Designing a minibinder against immunity protein Imm1

Target, immunity protein Imm1 from Pseudonocardiaceae: MSFTAHWHVYRPDELPAEETLVVETPADVDHLVARLSDPDSSPAMVFHSARPEIVSEWSGETVDDHLLWALVHKGFGYLDFHSPEHVSCALVGDPASEGYHYDYVDYDPGSGVALDLFTRALKEFLRTAERPTCAEWRDTD

Starting binder: SRKKRVLDAAQEQLGYPRFLLFARPDPDDPDVVHVMYLFRRDGERVIRRYRYRESTGELTLVD

Modelled complex:
Amino acid sequence: MSFTAHWHVYRPDELPAEETLVVETPADVDHLVARLSDPDSSPAMVFHSARPEIVSEWSGETVDDHLLWALVHKGFGYLDFHSPEHVSCALVGDPASEGYHYDYVDYDPGSGVALDLFTRALKEFLRTAERPTCAEWRDTD
Amino acid sequence: SRKKRVLDAAQEQLGYPRFLLFARPDPDDPDVVHVMYLFRRDGERVIRRYRYRESTGELTLVD
């Protein structure tokens, strides 16, 4: 099983560099966390290979059945997860985490966790394709 | 909450799966909330963006 991560790295006076990583092993999760720890990195969109594509009954369009937004910011890891089972949820984290504002997702203050827990959550997601149980979540919807 | 009300209203008009709708306030216009929808087009993932005007309930597709 694997997941893909997609993000940008911002550069002075240039278009952001597009980045993609295929994560297949726990060591690849460690590499992703190191890459996202670059302060110029955007949040990453994460998609798991074991989760299905579905056809929307509303539009007839093909959609993913989930979306995980992953961010490392100032030493904290943030996760925002969307799925049919958990419509919109985010981690409950350390009050010292300041949050982050992005074009597609906001991470609230207090929703960031220590990087070792963030990494364990991503390794669990790699293994299960389901919302990680090693961390605490709250609904954001 | 404001986000929940906006997404409920947008889903009612658009019919998209709720877990693929997400929103954030417009940084410059306090009456506007951006509503985004993630889907696939020709095998590639795309985010479609709408502007939702709270005072009127109107959604406008953004290029």
């Amino acid at each position: 099983m694997s997941f893909t991560a997609h993000w940008h790295v911002y550069r002075p006076d240039e278009l952001p560099a597009e980045e993609t990583l295929v994560v297949e092993t726990p060591a690849d999760v460690d590499h992703l966390v190191a890459r996202l720890s670059d302060p110029d990195s955007s949040p990453a969109m994460v998609f798991h290979s074991a989760r299905p594509e579905i056809v929307s009954e509303w539009s007839g369009e093909t959609v993913d059945d989930h979306l995980l937004w992953a961010l490392v910011h100032k030493g904290f890891g943030y996760l925002d997860f969307h799925s049919p089972e958990h419509v919109s949820c985010a981690l409950v984290g350390d009050p010292a985490s300041e949050g982050y504002h992005y074009d597609y997702v906001d991470y609230d203050p207090g929703s960031g966790v220590a990087l070792d827990l963030f990494t364990r959550a991503l390794k669990e997601f790699l293994r299960t394709a389901e919302r990680p149980t090693c961390a605490e979540w709250r609904d954001t919807d | 909450s404001r986000k929940k009300r906006v997404l409920d209203a947008a889903q009612e008009q658009l019919g998209y799966p709720r877990f693929l709708l997400f929103a954030r306030p417009d940084p410059d216009d306090p009456d506007v909330v951006h509503v985004m929808y993630l889907f696939r087009r020709d095998g590639e993932r795309v985010i479609r963006r709408y502007r939702y005007r709270e005072s009127t309930g109107e959604l406008t597709l953004v290029d």

All structures and binding effects here are computed, not measured, and may be mistaken.

1. Binder L38, on strand 2, rests against target F47 and L67. What does L38Y do?

Prediction: The effect is negative, so the starting design remains the running best. Tyrosine keeps target F47 but loses L67, which suggests that its larger, more polar side chain fits this hydrophobic patch poorly.

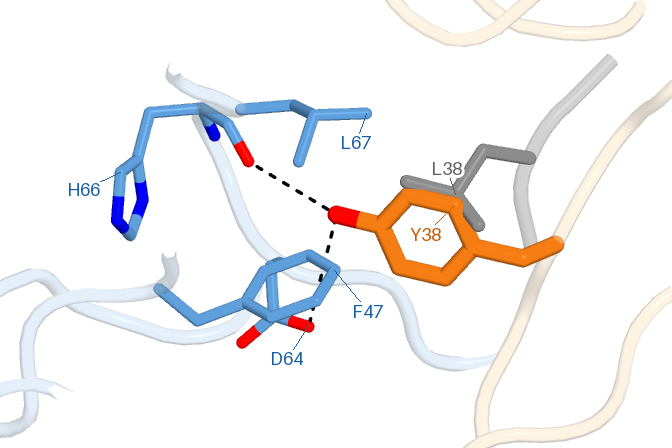
L38Y, with the old side chain gray, the new one orange, and target F47, D64, H66 and L67 blue. The close-ups each come from a single predicted structure, whose polar contacts are dashed; the text goes by what most predictions agree on, which may be fewer bonds.

2. Binder loop residue R18 touches target V87 and forms a salt bridge with D141. How does R18P fare?

Prediction: The effect is strongly negative. The mutant has no reliable placement on the target. Proline removes the charge and restricts the loop's backbone, and either could be responsible.

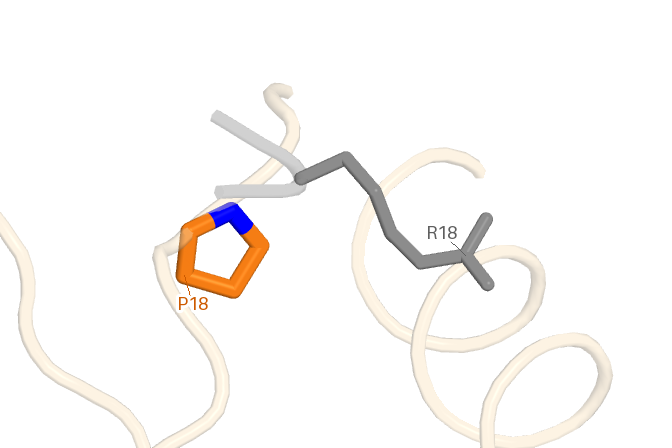
R18P, with the old binder overlaid on the new pose and no target residue near enough to draw.

3. On binder strand 1, R24 contacts target H101, Y102 and D103 and hydrogen-bonds to the Y102 backbone. What follows from R24L?

Prediction: A positive effect makes this the running best. Leucine lies against target D103 and Y104, and the binder shifts, its K3 gaining a hydrogen bond to the target D103 backbone and a salt bridge with D106. These gains may outweigh the contacts lost by binder R18 and F19.

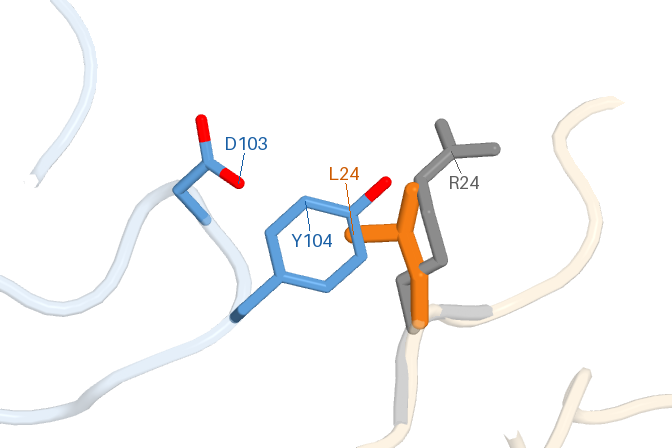
R24L beside target D103 and Y104, with the old binder overlaid on the new pose.

4. Binder loop residue F19 now sits against target D65, H66, L67 and H82. What happens with F19L?

Prediction: The effect is negative, and F19 stays. Leucine reaches only target H82, probably because it lacks the ring's broad surface.

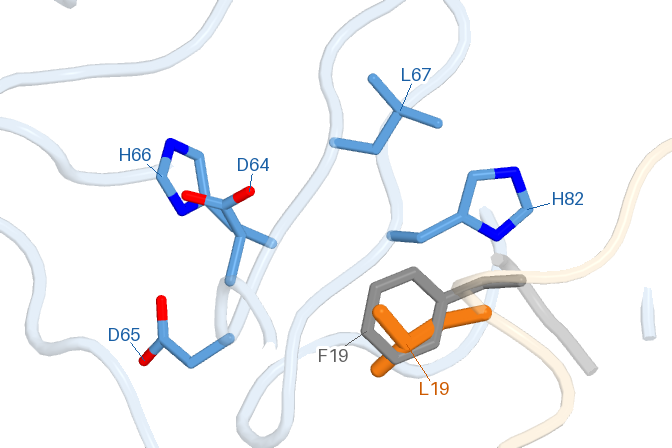
F19L among target D64, D65, H66, L67 and H82.

5. In the running best, binder L38 touches target F47. How does L38V compare?

Prediction: The change has a positive effect and is kept. Valine meets target M45 as well as F47. A compact, branched side chain that favors strands may fit this patch more easily.

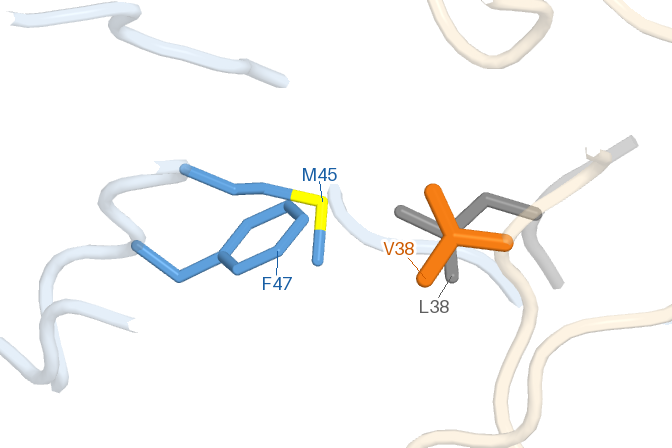
L38V beside target M45 and F47.

6. Binder L24 lies against target D103 and Y104. What does the reversal L24R do?

Prediction: The effect is positive, and arginine is carried forward. It keeps those contacts, regains the hydrogen bond to target Y102 and forms a salt bridge with D103, while binder R18 again pairs with target D141. The opposite change helped before binder V38 was present, so the preference may depend on context.

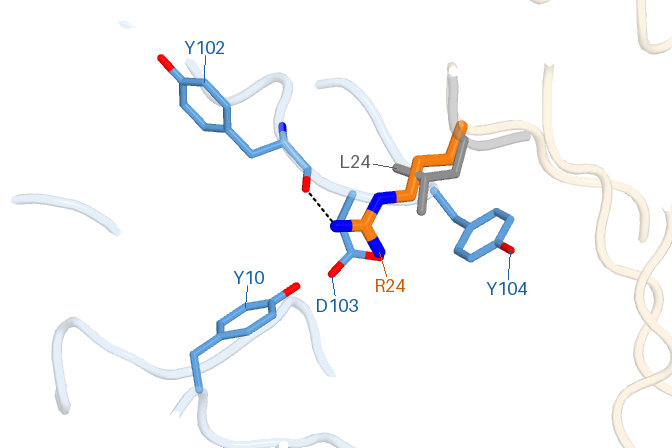
L24R near target Y10, Y102, D103 and Y104, with the old binder overlaid on the new pose.

7. Binder F22, on strand 1, nestles among target L67, W69, H82 and Y104. What comes of F22P?

Prediction: A strongly negative effect rules it out. Proline loses target H82 but keeps the others. It probably fills this largely aromatic site poorly and strains the strand.

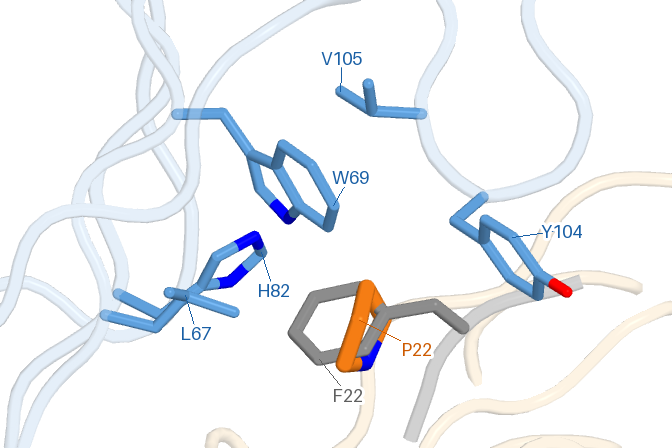
F22P among target L67, W69, H82, Y104 and V105.

8. Binder V46, on strand 3, makes no lasting contact with the target. What does V46G do?

Prediction: The effect is about neutral, and the running best stands. Glycine also stays clear of the target, so this side chain seems to matter little.

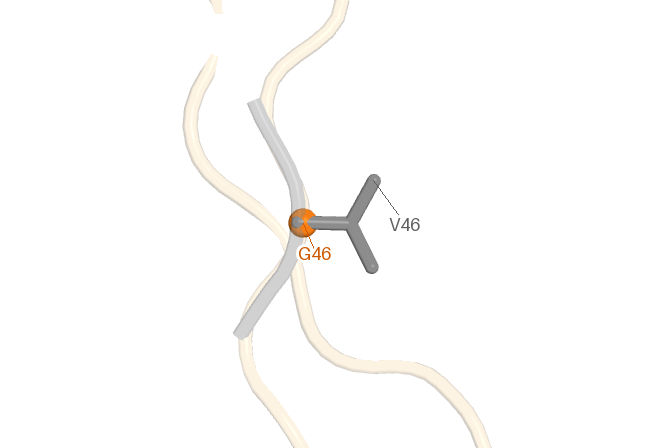
V46G, with no target residue near enough to draw.

9. Binder F19 now touches target D65, H82, S83, P84 and V87. How does F19G fare?

Prediction: This mutant shows a strongly negative effect. Glycine holds none of those contacts, and binder R18 loses its salt bridge with target D141. The ring likely anchors the surrounding loop.

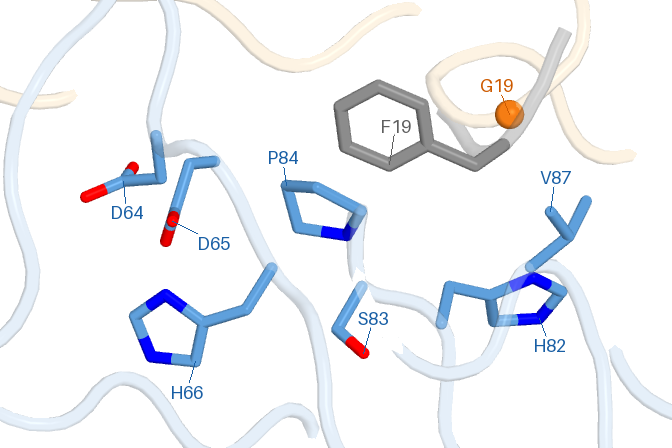
F19G with target D64, D65, H66, H82, S83, P84 and V87.

10. Binder K4, on the helix, touches target D141, while binder F19 and F22 occupy their sites around target H82. What do K4N, F19L and F22I do together?

Prediction: Their joint effect is strongly negative. Asparagine only grazes target T140, leucine meets target D65 and H66, and isoleucine retains just target L67 and W69. Losing the aromatic rings is a plausible cause, though the changes' shares cannot be separated.

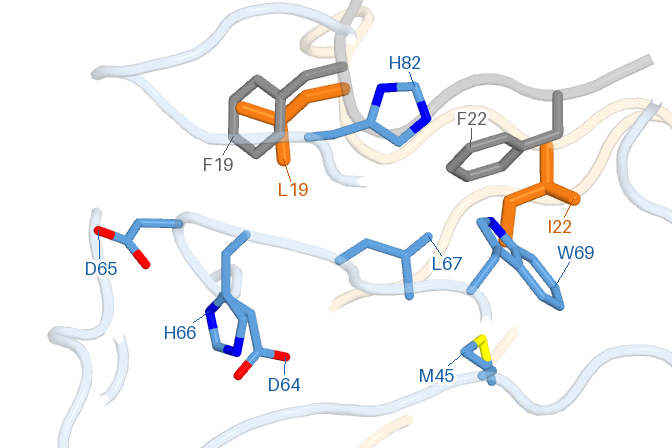
F19L and F22I with target M45, D64, D65, H66, L67, W69 and H82.

11. Binder loop residue L20 touches target V63 and L67, binder F39 on strand 2 touches target E61, and binder V46 has no steady partner. What follows from L20M, F39Y and V46G together?

Prediction: The effect is positive, and all three enter the running best. Methionine adds target D64 and H66, tyrosine stays on target E61, and glycine remains unengaged. The longer, flexible methionine may contribute, but no mutant tests it alone.

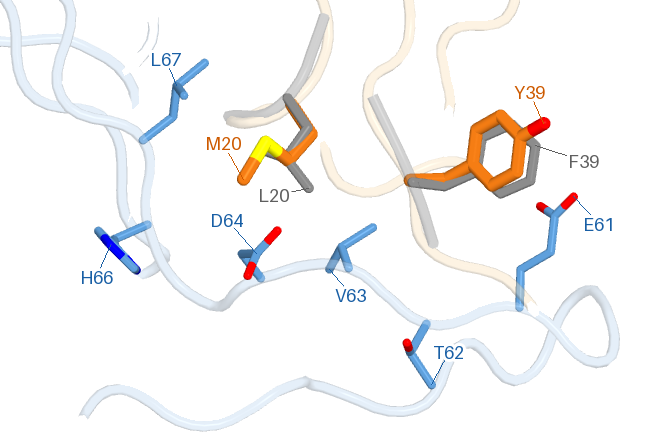
L20M and F39Y with target E61, T62, V63, D64, H66 and L67.

12. Binder Y37, on strand 2, leans on target V63. What happens with Y37I?

Prediction: The effect is negative, so tyrosine stays. Isoleucine makes no lasting contact, perhaps for lack of reach, and binder M20 loses target D64 and H66.

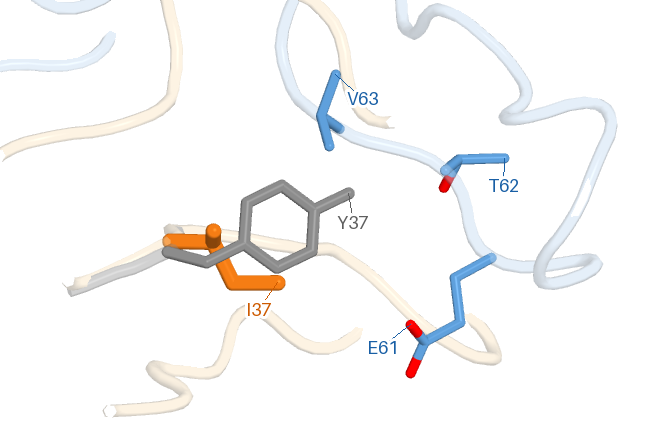
Y37I near target E61, T62 and V63.

13. Binder A23, on strand 1, only brushes target D103 and Y104. How does A23Q compare?

Prediction: A negative effect leaves alanine in place. Glutamine merely skims target Y104, while binder K4 and R18 lose target D141. The local contacts offer no clear explanation.

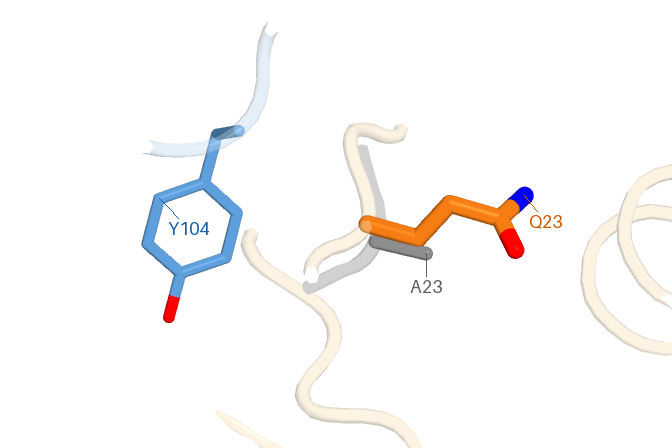
A23Q beside target Y104.

14. Binder F19 contacts target I54, D65, H82, S83, P84 and V87, and its backbone hydrogen-bonds to H82. What does F19Y do?

Prediction: The effect is roughly neutral, and F19 is retained. Tyrosine loses target I54, adds a hydrogen bond to the target D64 backbone and keeps the rest. The shared ring appears to be what counts.

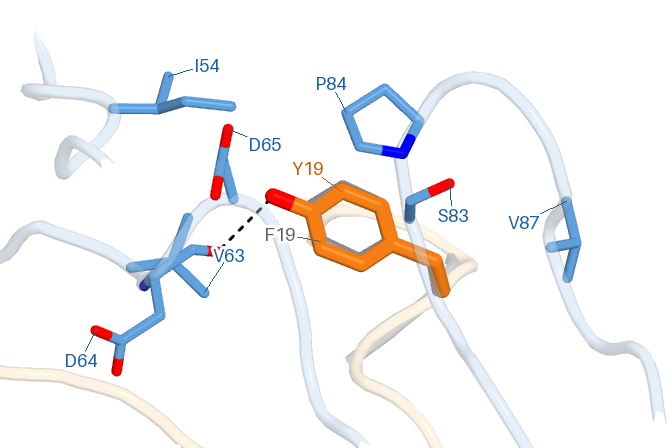
F19Y among target I54, V63, D64, D65, S83, P84 and V87.

15. Binder V38 rests on target F47. What comes of V38W?

Prediction: Here the effect is strongly negative. Tryptophan reaches target H6, M45 and F47, but binder F19 loses its hydrogen bond to target H82, and binder Y39 leaves target E61. Bulk at this position probably disturbs the fit elsewhere.

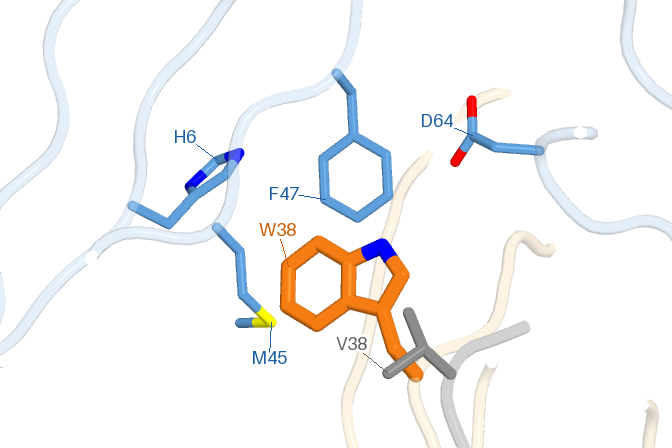
V38W with target H6, M45, F47 and D64.

16. Binder loop residue P17 touches target V63. How does P17M fare?

Prediction: The effect is negative, and proline stays. Methionine keeps target V63 and adds S56, while binder Y39 loses target E61. Proline's stiffness may help shape the loop at this position.

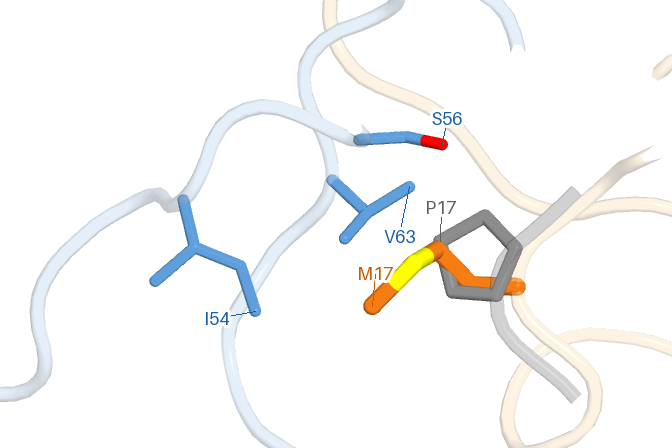
P17M near target I54, S56 and V63.

17. Binder R40, on strand 2, forms salt bridges with target E53 and D64 and a backbone-to-backbone hydrogen bond with T62. What happens with R40P?

Prediction: The change has a strongly negative effect. Proline touches target T62, V63 and D64 but makes none of those bonds. Its lack of a charge and of a backbone NH is the likely reason.

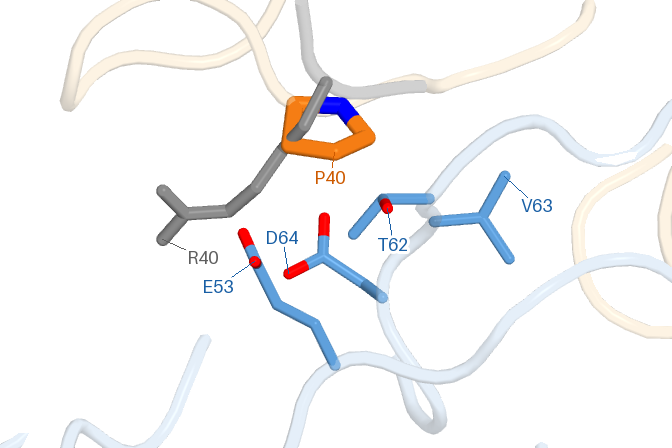
R40P with target E53, T62, V63 and D64.

The overall best is mutant 11, which differs from the start by L20M, L38V, F39Y and V46G. It is predicted to be far better than the starting binder, with a confidently modelled interface.

Final binder: SRKKRVLDAAQEQLGYPRFMLFARPDPDDPDVVHVMYVYRRDGERGIRRYRYRESTGELTLVD

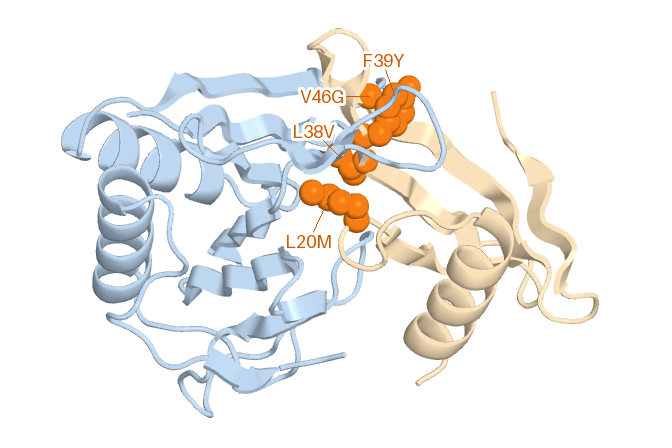
The final complex, with the target pale blue, the binder pale orange and side chains that differ from the start as orange spheres.

For this target, the predictions favor aromatic rings at binder positions 19 and 22: phenylalanine or tyrosine at 19 against target H82, P84 and V87, and phenylalanine at 22 among target L67, W69 and Y104. They prefer a compact valine at binder position 38 beside target F47, and binder P17 and Y37 against target V63. Binder M20 and Y39 are supported only as part of a combined change.

The target's acidic residues are met by positive charges: binder R18 pairs with target D141, and binder R40 with target E53 and D64. Arginine also suits binder position 24, near target D103, at least alongside binder V38.

The predictions argue against proline at binder positions 18, 22 and 40, large rings at 38, glutamine at 23, and removing the ring at 19 or 37. Extra contacts alone are a poor guide, because a larger side chain can gain neighbors while the design as a whole fares worse.